Biochemist: The target is an anti-anti-sigma factor from Methanobacterium: MKITEKIDDNICKLFLDGKLHAYHSIELEKCVNRVIHSGCTCLLLNFKGVDYISSSGLRVVLSSLKQLKKSGGKMVLSNLHPYVMEVFEISGFKQIFEIYGSEEEALKSFEV

The starting binder is a nanobody, numbered sequentially along its chain: QVQLQESGGGLVMTGGSLRLSCAVSGRTDDIFIVAWFRQAPGKEREFVSGMNWFVDYTYSADSVKDRFTISRDKTKNTVYLQMNSLKPEDTAVYYCAAAEEFPADRYREPSGYDYWGQGTQVTVSS

Co-folded model of the target and the binder:
């Protein structure tokens, strides 16, 4: 899995590309920790490149949300493929995340 | 390795209540979902109720959703099945099961689960 970062002030975007397995979940966790410590208060996880997610992947996404909430920040998800969205729905994870169809919609959620 | 131990089964009159317990031990960080199944004599195991280990999200079979409630004591790693308004057709061996990977559309199927308890008998008499 490849993770691309784009940081604009307090807004961070992580573009995930590949399969979110146990090994790649460690990489995501490290990225999230780094952007939080760099001052990120608004985090977007863009799932456009994600075609598979395991239970370990779901756990890391949940852990990332909890870490960001502890620091007073906000995390949203975007561009989930239909299969990945179905996994979120059936697992009960959909109800705890803010999920948007596009990056544009997700970024608007950071505007107050 | 994960171990599951059911308790709380027994004999009860129609209309009565029982609470089943499933003690979850071992590598509990590896579990994603815990569920109850039941098997009546001469029938296949059927899904009763389940819950996501991480997000307090629950699933129930339509036949029991108004009478049975699944819950968890996070401090004891114990899952409960509260069974109210019991009927003779609820007579079965009740099994606790757990899966490391979320079984997705197979969460209602025994094949979706990696670990099983030995079962506890529930008998509902008229």
């Amino acid at each position: 899995m490849k993770i691309t970062e784009k940081i604009d002030d307090n807004i961070c975007k992580l573009f995930l590309d590949g399969k979110l397995h146990a090994y790649h979940s460690i990489e995501l966790e490290k990225c999230v920790n780094r952007v939080i410590h760099s001052g990120c208060t608004c985090l977007l996880l863009n799932f456009k490149g994600v075609d598979y997610i395991s239970s370990s992947g779901l756990r890391v996404v949940l852990s990332s949300l909890k870490q960001l909430k502890k620091s007073g920040g906000k995390m949203v998800l975007s561009n989930l493929h239909p299969y990945v969205m179905e996994v979120f729905e059936i697992s009960g994870f959909k109800q705890i995340f803010e999920i948007y169809g596009s990056e544009e919609e997700a970024l608007k959620s950071f505007e107050v | 390795q994960v171990q599951l131990q059911e308790s709380g089964g027994g004999l009860v009159m129609t209309g009565g209540s029982l609470r089943l317990s499933c003690a979850v031990s071992g590598r509990t960080d590896d579990i994603f979902i815990v569920a109850w199944f039941r098997q009546a004599p001469g029938k296949e195991r059927e899904f009763v109720s389940g819950m996501n280990w991480f997000v307090d999200y629950t699933y129930s079979a339509d036949s029991v959703k108004d009478r049975f409630t699944i819950s968890r004591d996070k401090t004891k790693n114990t899952v409960y099945l509260q069974m109210n308004s019991l009927k003779p057709e609820d007579t079965a061996v009740y099994y606790c099961a757990a899966a490391e990977e979320f079984p997705a559309d197979r969460y209602r199927e025994p094949s979706g689960y990696d670990y099983w308890g030995q079962g506890t008998q529930v008998t509902v008499s008229s």

Structural biologist: Every structure and outcome here is a computed prediction, not a measurement.

Biochemist: The first round is Glu100Leu in the binder's CDR3, where Glu100 makes a backbone hydrogen bond to target Ser55. Would the swap tighten or loosen the predicted grip?

Structural biologist: Loosen it, so the starting design remains the incumbent. The variant cannot be placed reliably on the target. Leucine could make the same backbone bond, so that contact does not explain the loss.

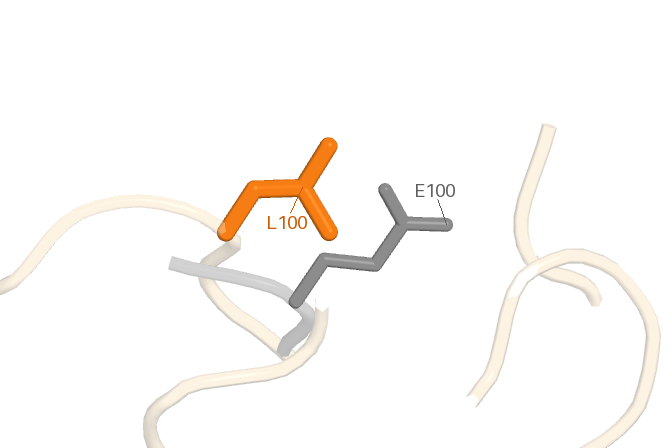
Glu100Leu, with no target residue near enough to draw; close-ups show old side chains in gray, new ones in orange and target residues in blue. The close-ups each come from a single predicted structure, whose polar contacts are dashed; the description keeps to bonds found in a majority of the models.

Biochemist: Next come Ile31Pro in CDR1 and Glu101Met in CDR3. Ile31 grazes target Arg59, while Glu101 hydrogen-bonds to the side chain and backbone of target Ser55. Can the pair be regarded as beneficial?

Structural biologist: No, it is predicted to be highly detrimental, and is dropped. No dependable binding mode emerges. Methionine gives up glutamate's hydrogen bonding and proline may distort CDR1, but their effects cannot be separated.

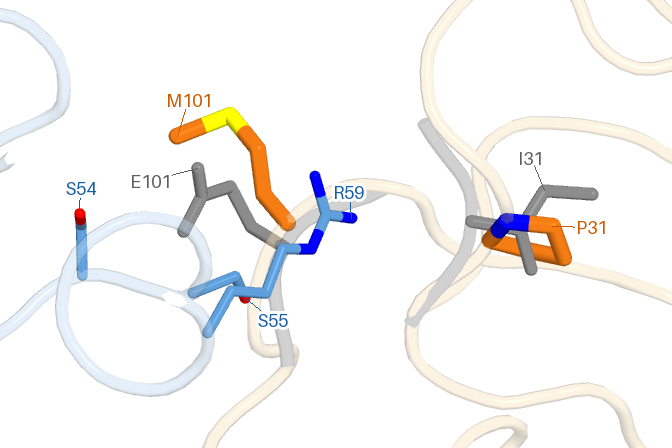
Glu101Met and Ile31Pro laid onto the earlier pose, with target Ser54, Ser55 and Arg59.

Biochemist: Binder Tyr57, in CDR2, lies against target Gly92 and Gln95. Binder Phe102, in CDR3, covers target Ile90 and Ser91, and its backbone bonds to Ser55. True or false: Tyr57Ser with Phe102Gln would boost affinity.

Structural biologist: False; predicted affinity falls steeply, and the incumbent stays. The variant's placement is uncertain. Trading two aromatic rings for polar groups probably removes much of the buried surface, though either swap could dominate.

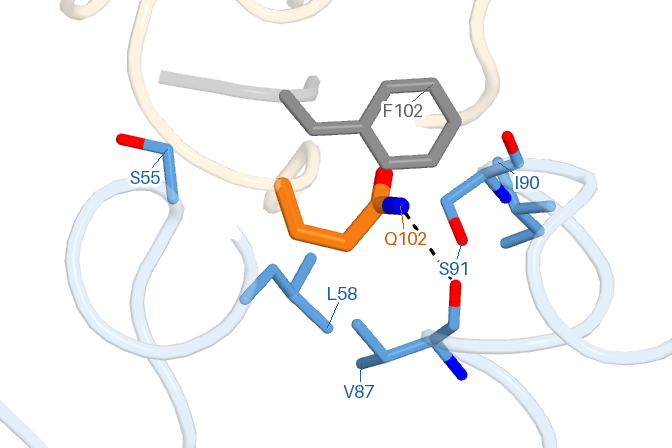
Phe102Gln with target Ser55, Leu58, Val87, Ile90 and Ser91.

Biochemist: In CDR2, Phe54 rests against target Arg59. Is binding diminished in the Phe54Leu variant?

Structural biologist: No; predicted binding is enhanced, making this the incumbent. Leu54 keeps the contact with target Arg59, and both it and binder Val55 now reach target Leu62, although binder Glu101 loses its bond to the target's Ser55 backbone. The smaller hydrophobic side chain may let the loop settle more snugly.

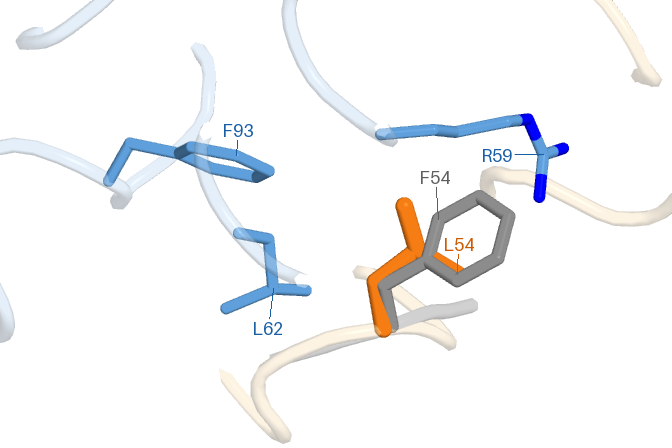
Phe54Leu with target Arg59, Leu62 and Phe93.

Biochemist: Now Glu100Leu comes with Ala104Pro, both in CDR3. In the incumbent, Glu100 only brushes target Ser55 and Arg59, and Ala104 skims target Ile90. Label the variant as gain, loss or neutral.

Structural biologist: A predicted gain, and both swaps carry forward. Leu100 has only marginal contact with target Arg59, as does Pro104 with target Ile90, which explains little. Proline might stiffen the loop, but the background has changed since Glu100Leu was tried alone, so neither swap can take the credit.

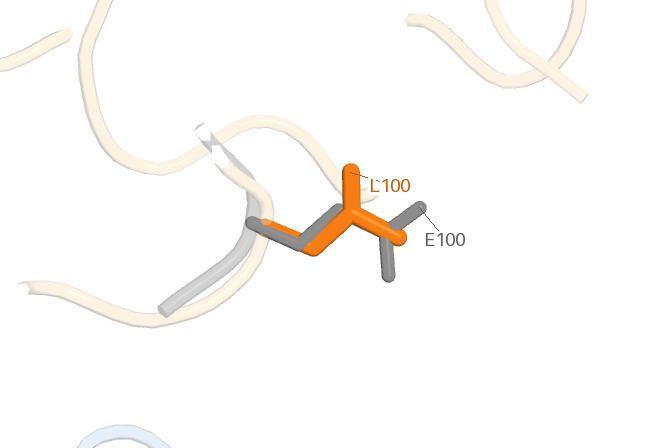
Glu100Leu, with no target residue close enough to show.

Biochemist: Binder Phe102 still sits against target Ile90 and Ser91, with its backbone bonded to Ser55. Could Phe102Arg cost the binder some grip?

Structural biologist: Yes, the modelled grip loosens greatly, and the swap is discarded. No convincing complex forms. A flexible, charged side chain is probably a poor substitute for a nonpolar ring against this stretch of target helix.

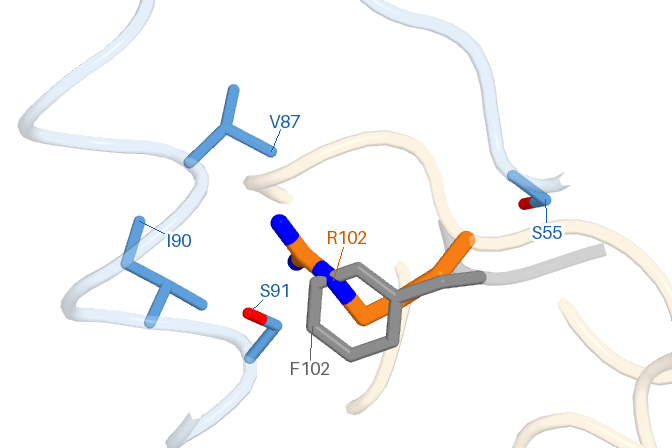
Phe102Arg laid onto the earlier pose, with target Ser55, Val87, Ile90 and Ser91.

Biochemist: Phe102Tyr adds a hydroxyl to that same ring beside target Ile90 and Ser91. Would it tighten or loosen the grip?

Structural biologist: Loosen it sharply, by prediction, so Phe102 stays. The binder's position becomes unreliable. The site may lack room for the hydroxyl, or a partner to repay the cost of stripping away its water.

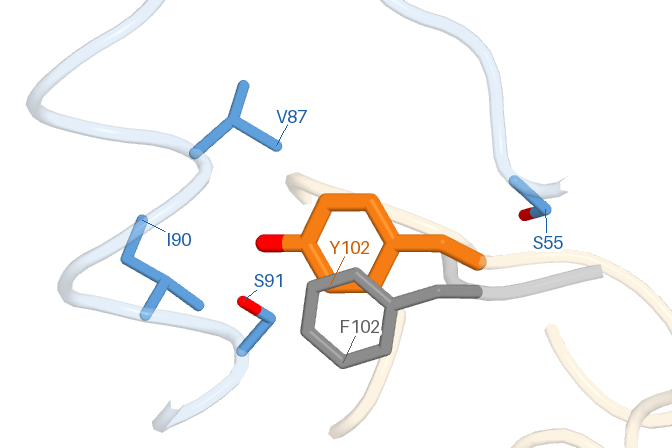
Phe102Tyr laid onto the earlier pose, with target Ser55, Val87, Ile90 and Ser91.

Biochemist: In CDR3, Glu101 hydrogen-bonds to target Ser55 and Tyr107 leans on target Ile90. Can Glu101Asn with Tyr107Lys be considered beneficial?

Structural biologist: No, the pair is computed to be strongly detrimental, and neither is kept. Asn101 touches target Ser55 without the hydrogen bond, and Lys107 bonds to the backbone of target Ile90. Binder Tyr59 loses its hold on Ile90, binder Tyr57 trades target Gln95 for Ser91, and binder Ile31 gains a backbone bond to target Arg59. The new bonds may not repay the lost packing around Ile90, but neither swap is isolated.

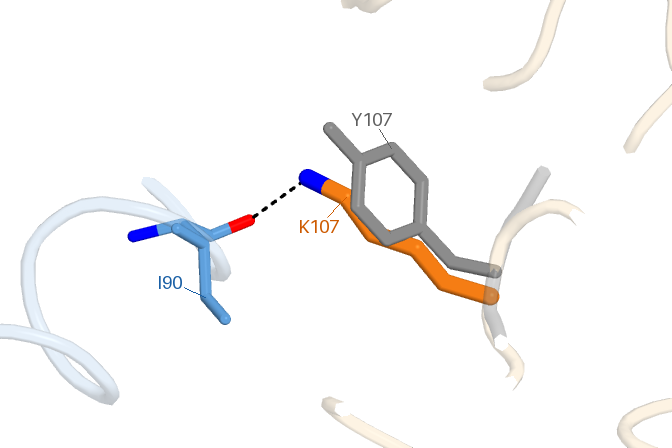
Tyr107Lys with target Ile90.

Biochemist: Binder Leu54 currently contacts target Arg59 and Phe93, and binder Pro104 just reaches target Ile90. True or false: Leu54Glu with Pro104Ala would raise affinity.

Structural biologist: False; expected affinity drops a long way, and the incumbent stands. There is no trustworthy placement to inspect. Glutamate might seem a partner for Arg59, but it would also put charge beside a hydrophobic patch. Removing the proline may contribute too.

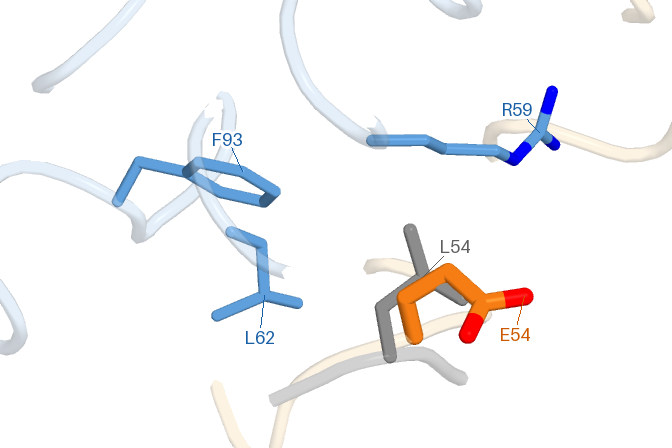
Leu54Glu with target Arg59, Leu62 and Phe93.

Biochemist: Val55 in CDR2 nestles against target Leu62 and Phe93. Is binding diminished in the Val55Arg variant?

Structural biologist: Yes, severely diminished in the prediction, so Val55 stays. The binder adopts a different pose, with Arg55 hydrogen-bonded to the backbone of target Ile90. The nonpolar site that holds valine probably cannot accept a long, charged side chain.

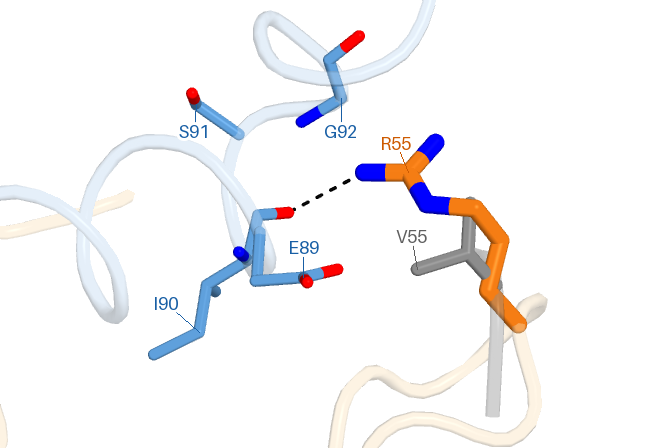
Val55Arg, with the old binder laid onto the new pose, and target Glu89, Ile90, Ser91 and Gly92.

Biochemist: Pro103 in CDR3 has no consistent contact with the target. Is Pro103Ser a gain, a loss or neutral?

Structural biologist: A computed gain, giving a new incumbent. Ser103 makes no lasting contact either, but CDR2 contacts shift: Leu54 picks up target Leu62, Val55 target Ile96, and Tyr57 target Ser91. Binder Tyr59 meanwhile lets go of target Ile90 and Ser91. The benefit looks indirect, perhaps because a freer CDR3 lets the binder seat differently.

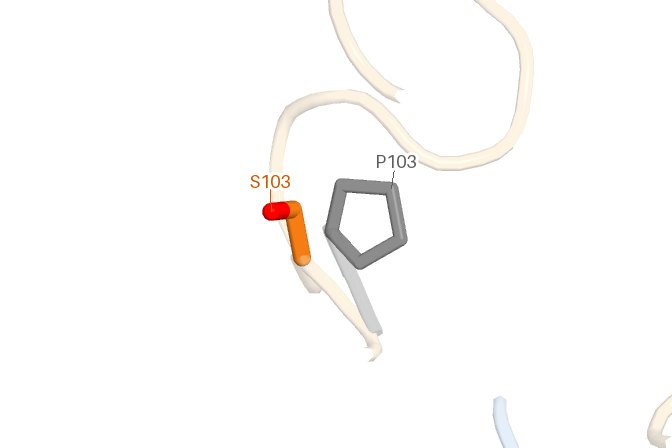
Pro103Ser, with no target residue near enough to appear.

Biochemist: Phe102Tyr returns, now beside Ser103. Binder Phe102 still meets target Ile90 and Ser91 and bonds through its backbone to Ser55. Could the swap cost some grip here?

Structural biologist: Yes, the predicted grip is far looser, and the incumbent holds. Tyr102 keeps those contacts and adds target Val87. Target Arg59 gains a backbone bond from binder Ile31, but loses one from Leu100 along with its contact with Phe32, and binder Leu54 leaves target Leu62. Accommodating the hydroxyl may disturb the rest of the interface.

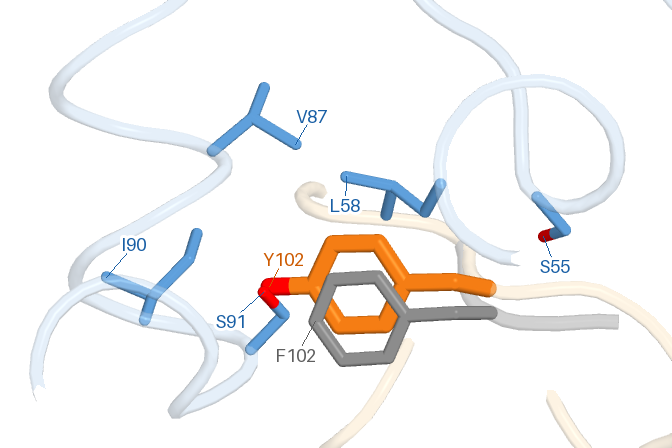
Phe102Tyr with target Ser55, Leu58, Val87, Ile90 and Ser91.

Biochemist: Ile31 in CDR1 makes only glancing contact with target Arg59. Would Ile31Asp tighten or loosen the hold?

Structural biologist: Loosen it drastically, in the model, so Ile31 remains. No clear binding mode appears, despite the prospect of a salt bridge. So light a contact does not explain the loss; isoleucine may help shape CDR1, which would also fit the round containing Ile31Pro.

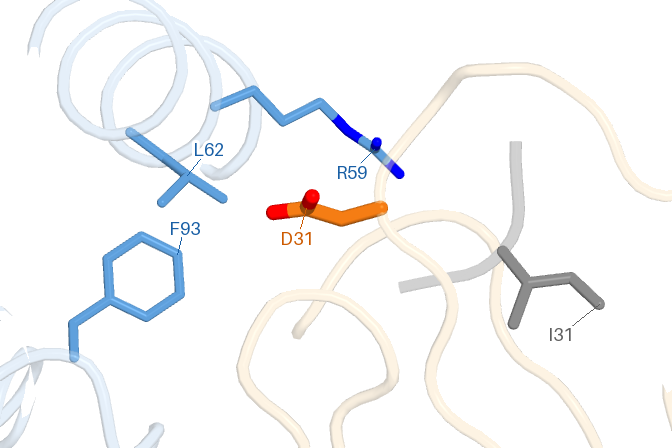
Ile31Asp laid onto the earlier pose, with target Arg59, Leu62 and Phe93.

Biochemist: Binder Leu54 now lies against target Arg59 and Leu62. Can Leu54Lys be regarded as beneficial?

Structural biologist: No, it is predicted to be very harmful and is set aside. The pose changes, and Lys54 finds no stable partner. Its positive charge probably repels Arg59 and suits Leu62 poorly.

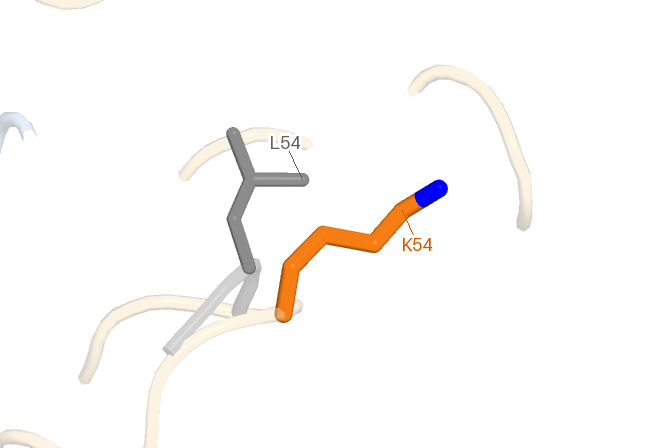
Leu54Lys, with the old binder laid onto the new pose and no target residue close enough to draw.

Biochemist: Ile33 in CDR1 has no regular target contact, while Tyr57 in CDR2 spans target Ser91, Gly92 and Gln95. True or false: Ile33Leu with Tyr57Trp would boost affinity.

Structural biologist: True, predicted affinity rises, and both join the incumbent. Leu33 likewise makes no regular contact, and Trp57 meets the same target residues. Its broader ring may cover the loop at Gly92 better, or Leu33 may adjust the binder's own packing; this round cannot distinguish them.

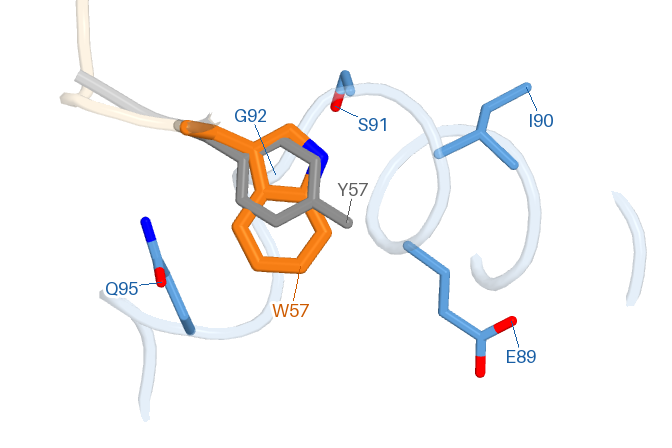
Tyr57Trp with target Glu89, Ile90, Ser91, Gly92 and Gln95.

Biochemist: Binder Val55 now sits among target Leu62, Phe93 and Ile96. Is binding diminished with Val55Gln?

Structural biologist: Yes, modelled binding is greatly diminished, so valine is retained. The variant has no well-defined position. Together with Val55Arg, this suggests that the hydrophobic cluster disfavors longer, polar side chains, charged or not.

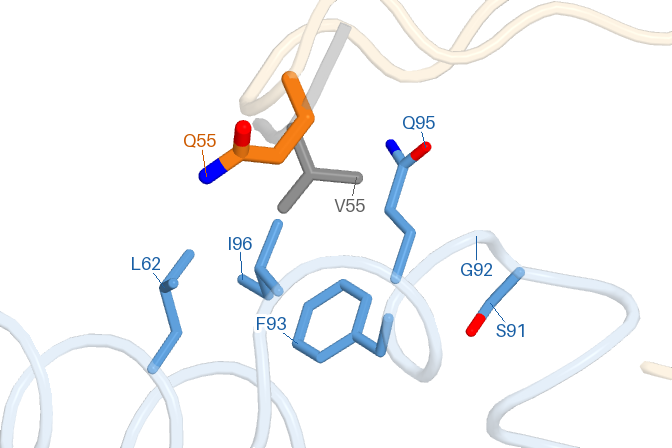
Val55Gln laid onto the earlier pose, with target residues including Leu62, Phe93 and Ile96.

Biochemist: Leu54Val shortens the binder side chain that touches target Arg59 and Leu62. Gain, loss or neutral?

Structural biologist: A predicted loss, so Leu54 stays. Val54 contacts target Phe93 instead, while binder Phe32 loses target Arg59 and binder Val55 loses target Leu62. Leucine seems to offer the reach that valine lacks without the bulk of phenylalanine.

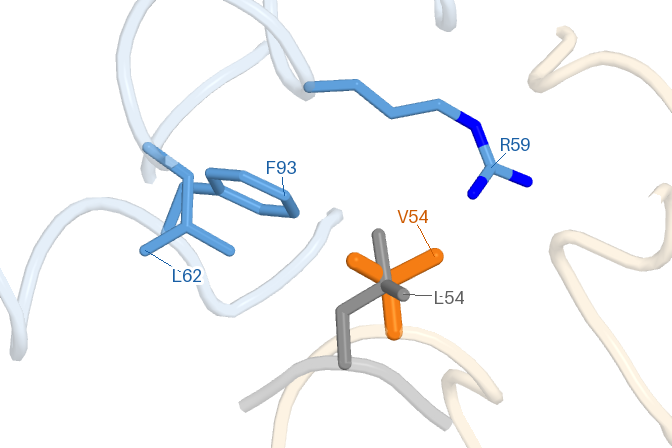
Leu54Val with target Arg59, Leu62 and Phe93.

Biochemist: Asn52 in CDR2 hydrogen-bonds to the backbone of target Ser91. Could Asn52Asp cost the binder some grip?

Structural biologist: Yes, the expected grip loosens greatly, and the swap is rejected. The complex cannot be modelled with any assurance. Asparagine probably donates its hydrogen bond to a backbone carbonyl; aspartate has nearly the same shape but would face that oxygen with a negative charge and no donor.

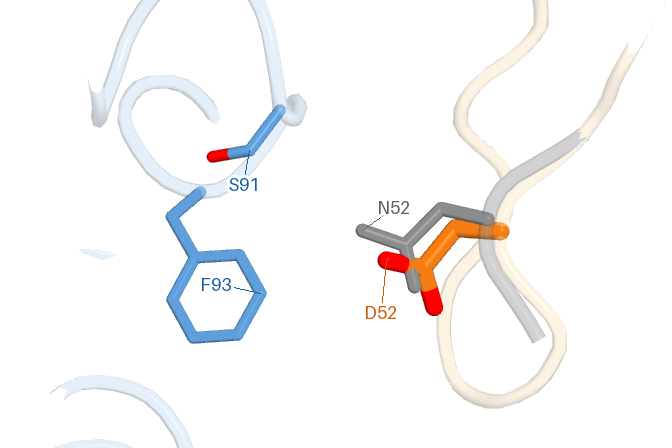
Asn52Asp laid onto the earlier pose, with target Ser91 and Phe93.

Biochemist: Which design comes out best overall?

Structural biologist: The one carrying Ile33Leu, Phe54Leu, Tyr57Trp, Glu100Leu, Pro103Ser and Ala104Pro. It is predicted to bind far better than the start, with a confidently modelled interface: QVQLQESGGGLVMTGGSLRLSCAVSGRTDDIFLVAWFRQAPGKEREFVSGMNWLVDWTYSADSVKDRFTISRDKTKNTVYLQMNSLKPEDTAVYYCAAALEFSPDRYREPSGYDYWGQGTQVTVSS

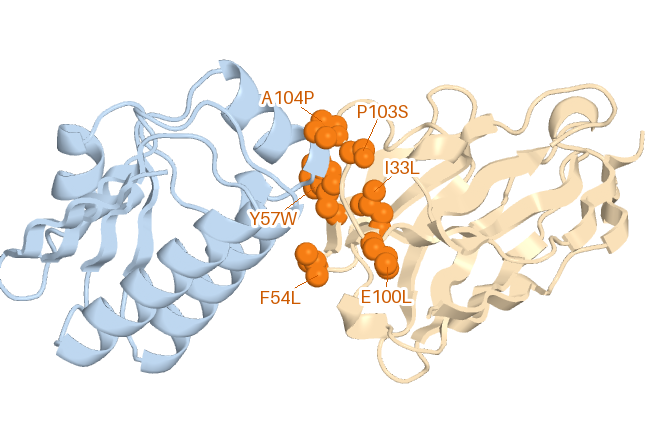
The final complex, with the target pale blue, the binder pale orange and side chains that differ from the start as orange spheres.

Biochemist: What does this target want from a binder?

Structural biologist: The predictions favor closely fitted nonpolar side chains against its helices. In CDR2, that means leucine at 54 against target Arg59 and Leu62, and a compact valine at 55 among target Leu62, Phe93 and Ile96. They favor aromatic rings as well: phenylalanine at binder position 102 against target Val87, Ile90 and Ser91, and probably a broad ring at 57 over target Gly92. Binder Phe32, never varied, contacts target Ser55, Leu58, Arg59 and Phe93, and binder Tyr107 rests on target Ile90.

Among polar contacts, they favor a neutral hydrogen-bond donor at binder position 52 for the target's Ser91 backbone, while the backbones of binder Asp30 and Leu100 hold target Arg59 and that of Phe102 holds target Ser55. Loop positions with little direct contact also count, with isoleucine preferred at 31 and serine at 103.

The predictions argue against charge at binder positions 31, 52, 54, 55 and 102, even where an opposite charge lies nearby, and against glutamine at 55. They also warn against assuming that a similar shape is safe: Leu54Val loses ground, and Asn52Asp and Phe102Tyr lose a great deal.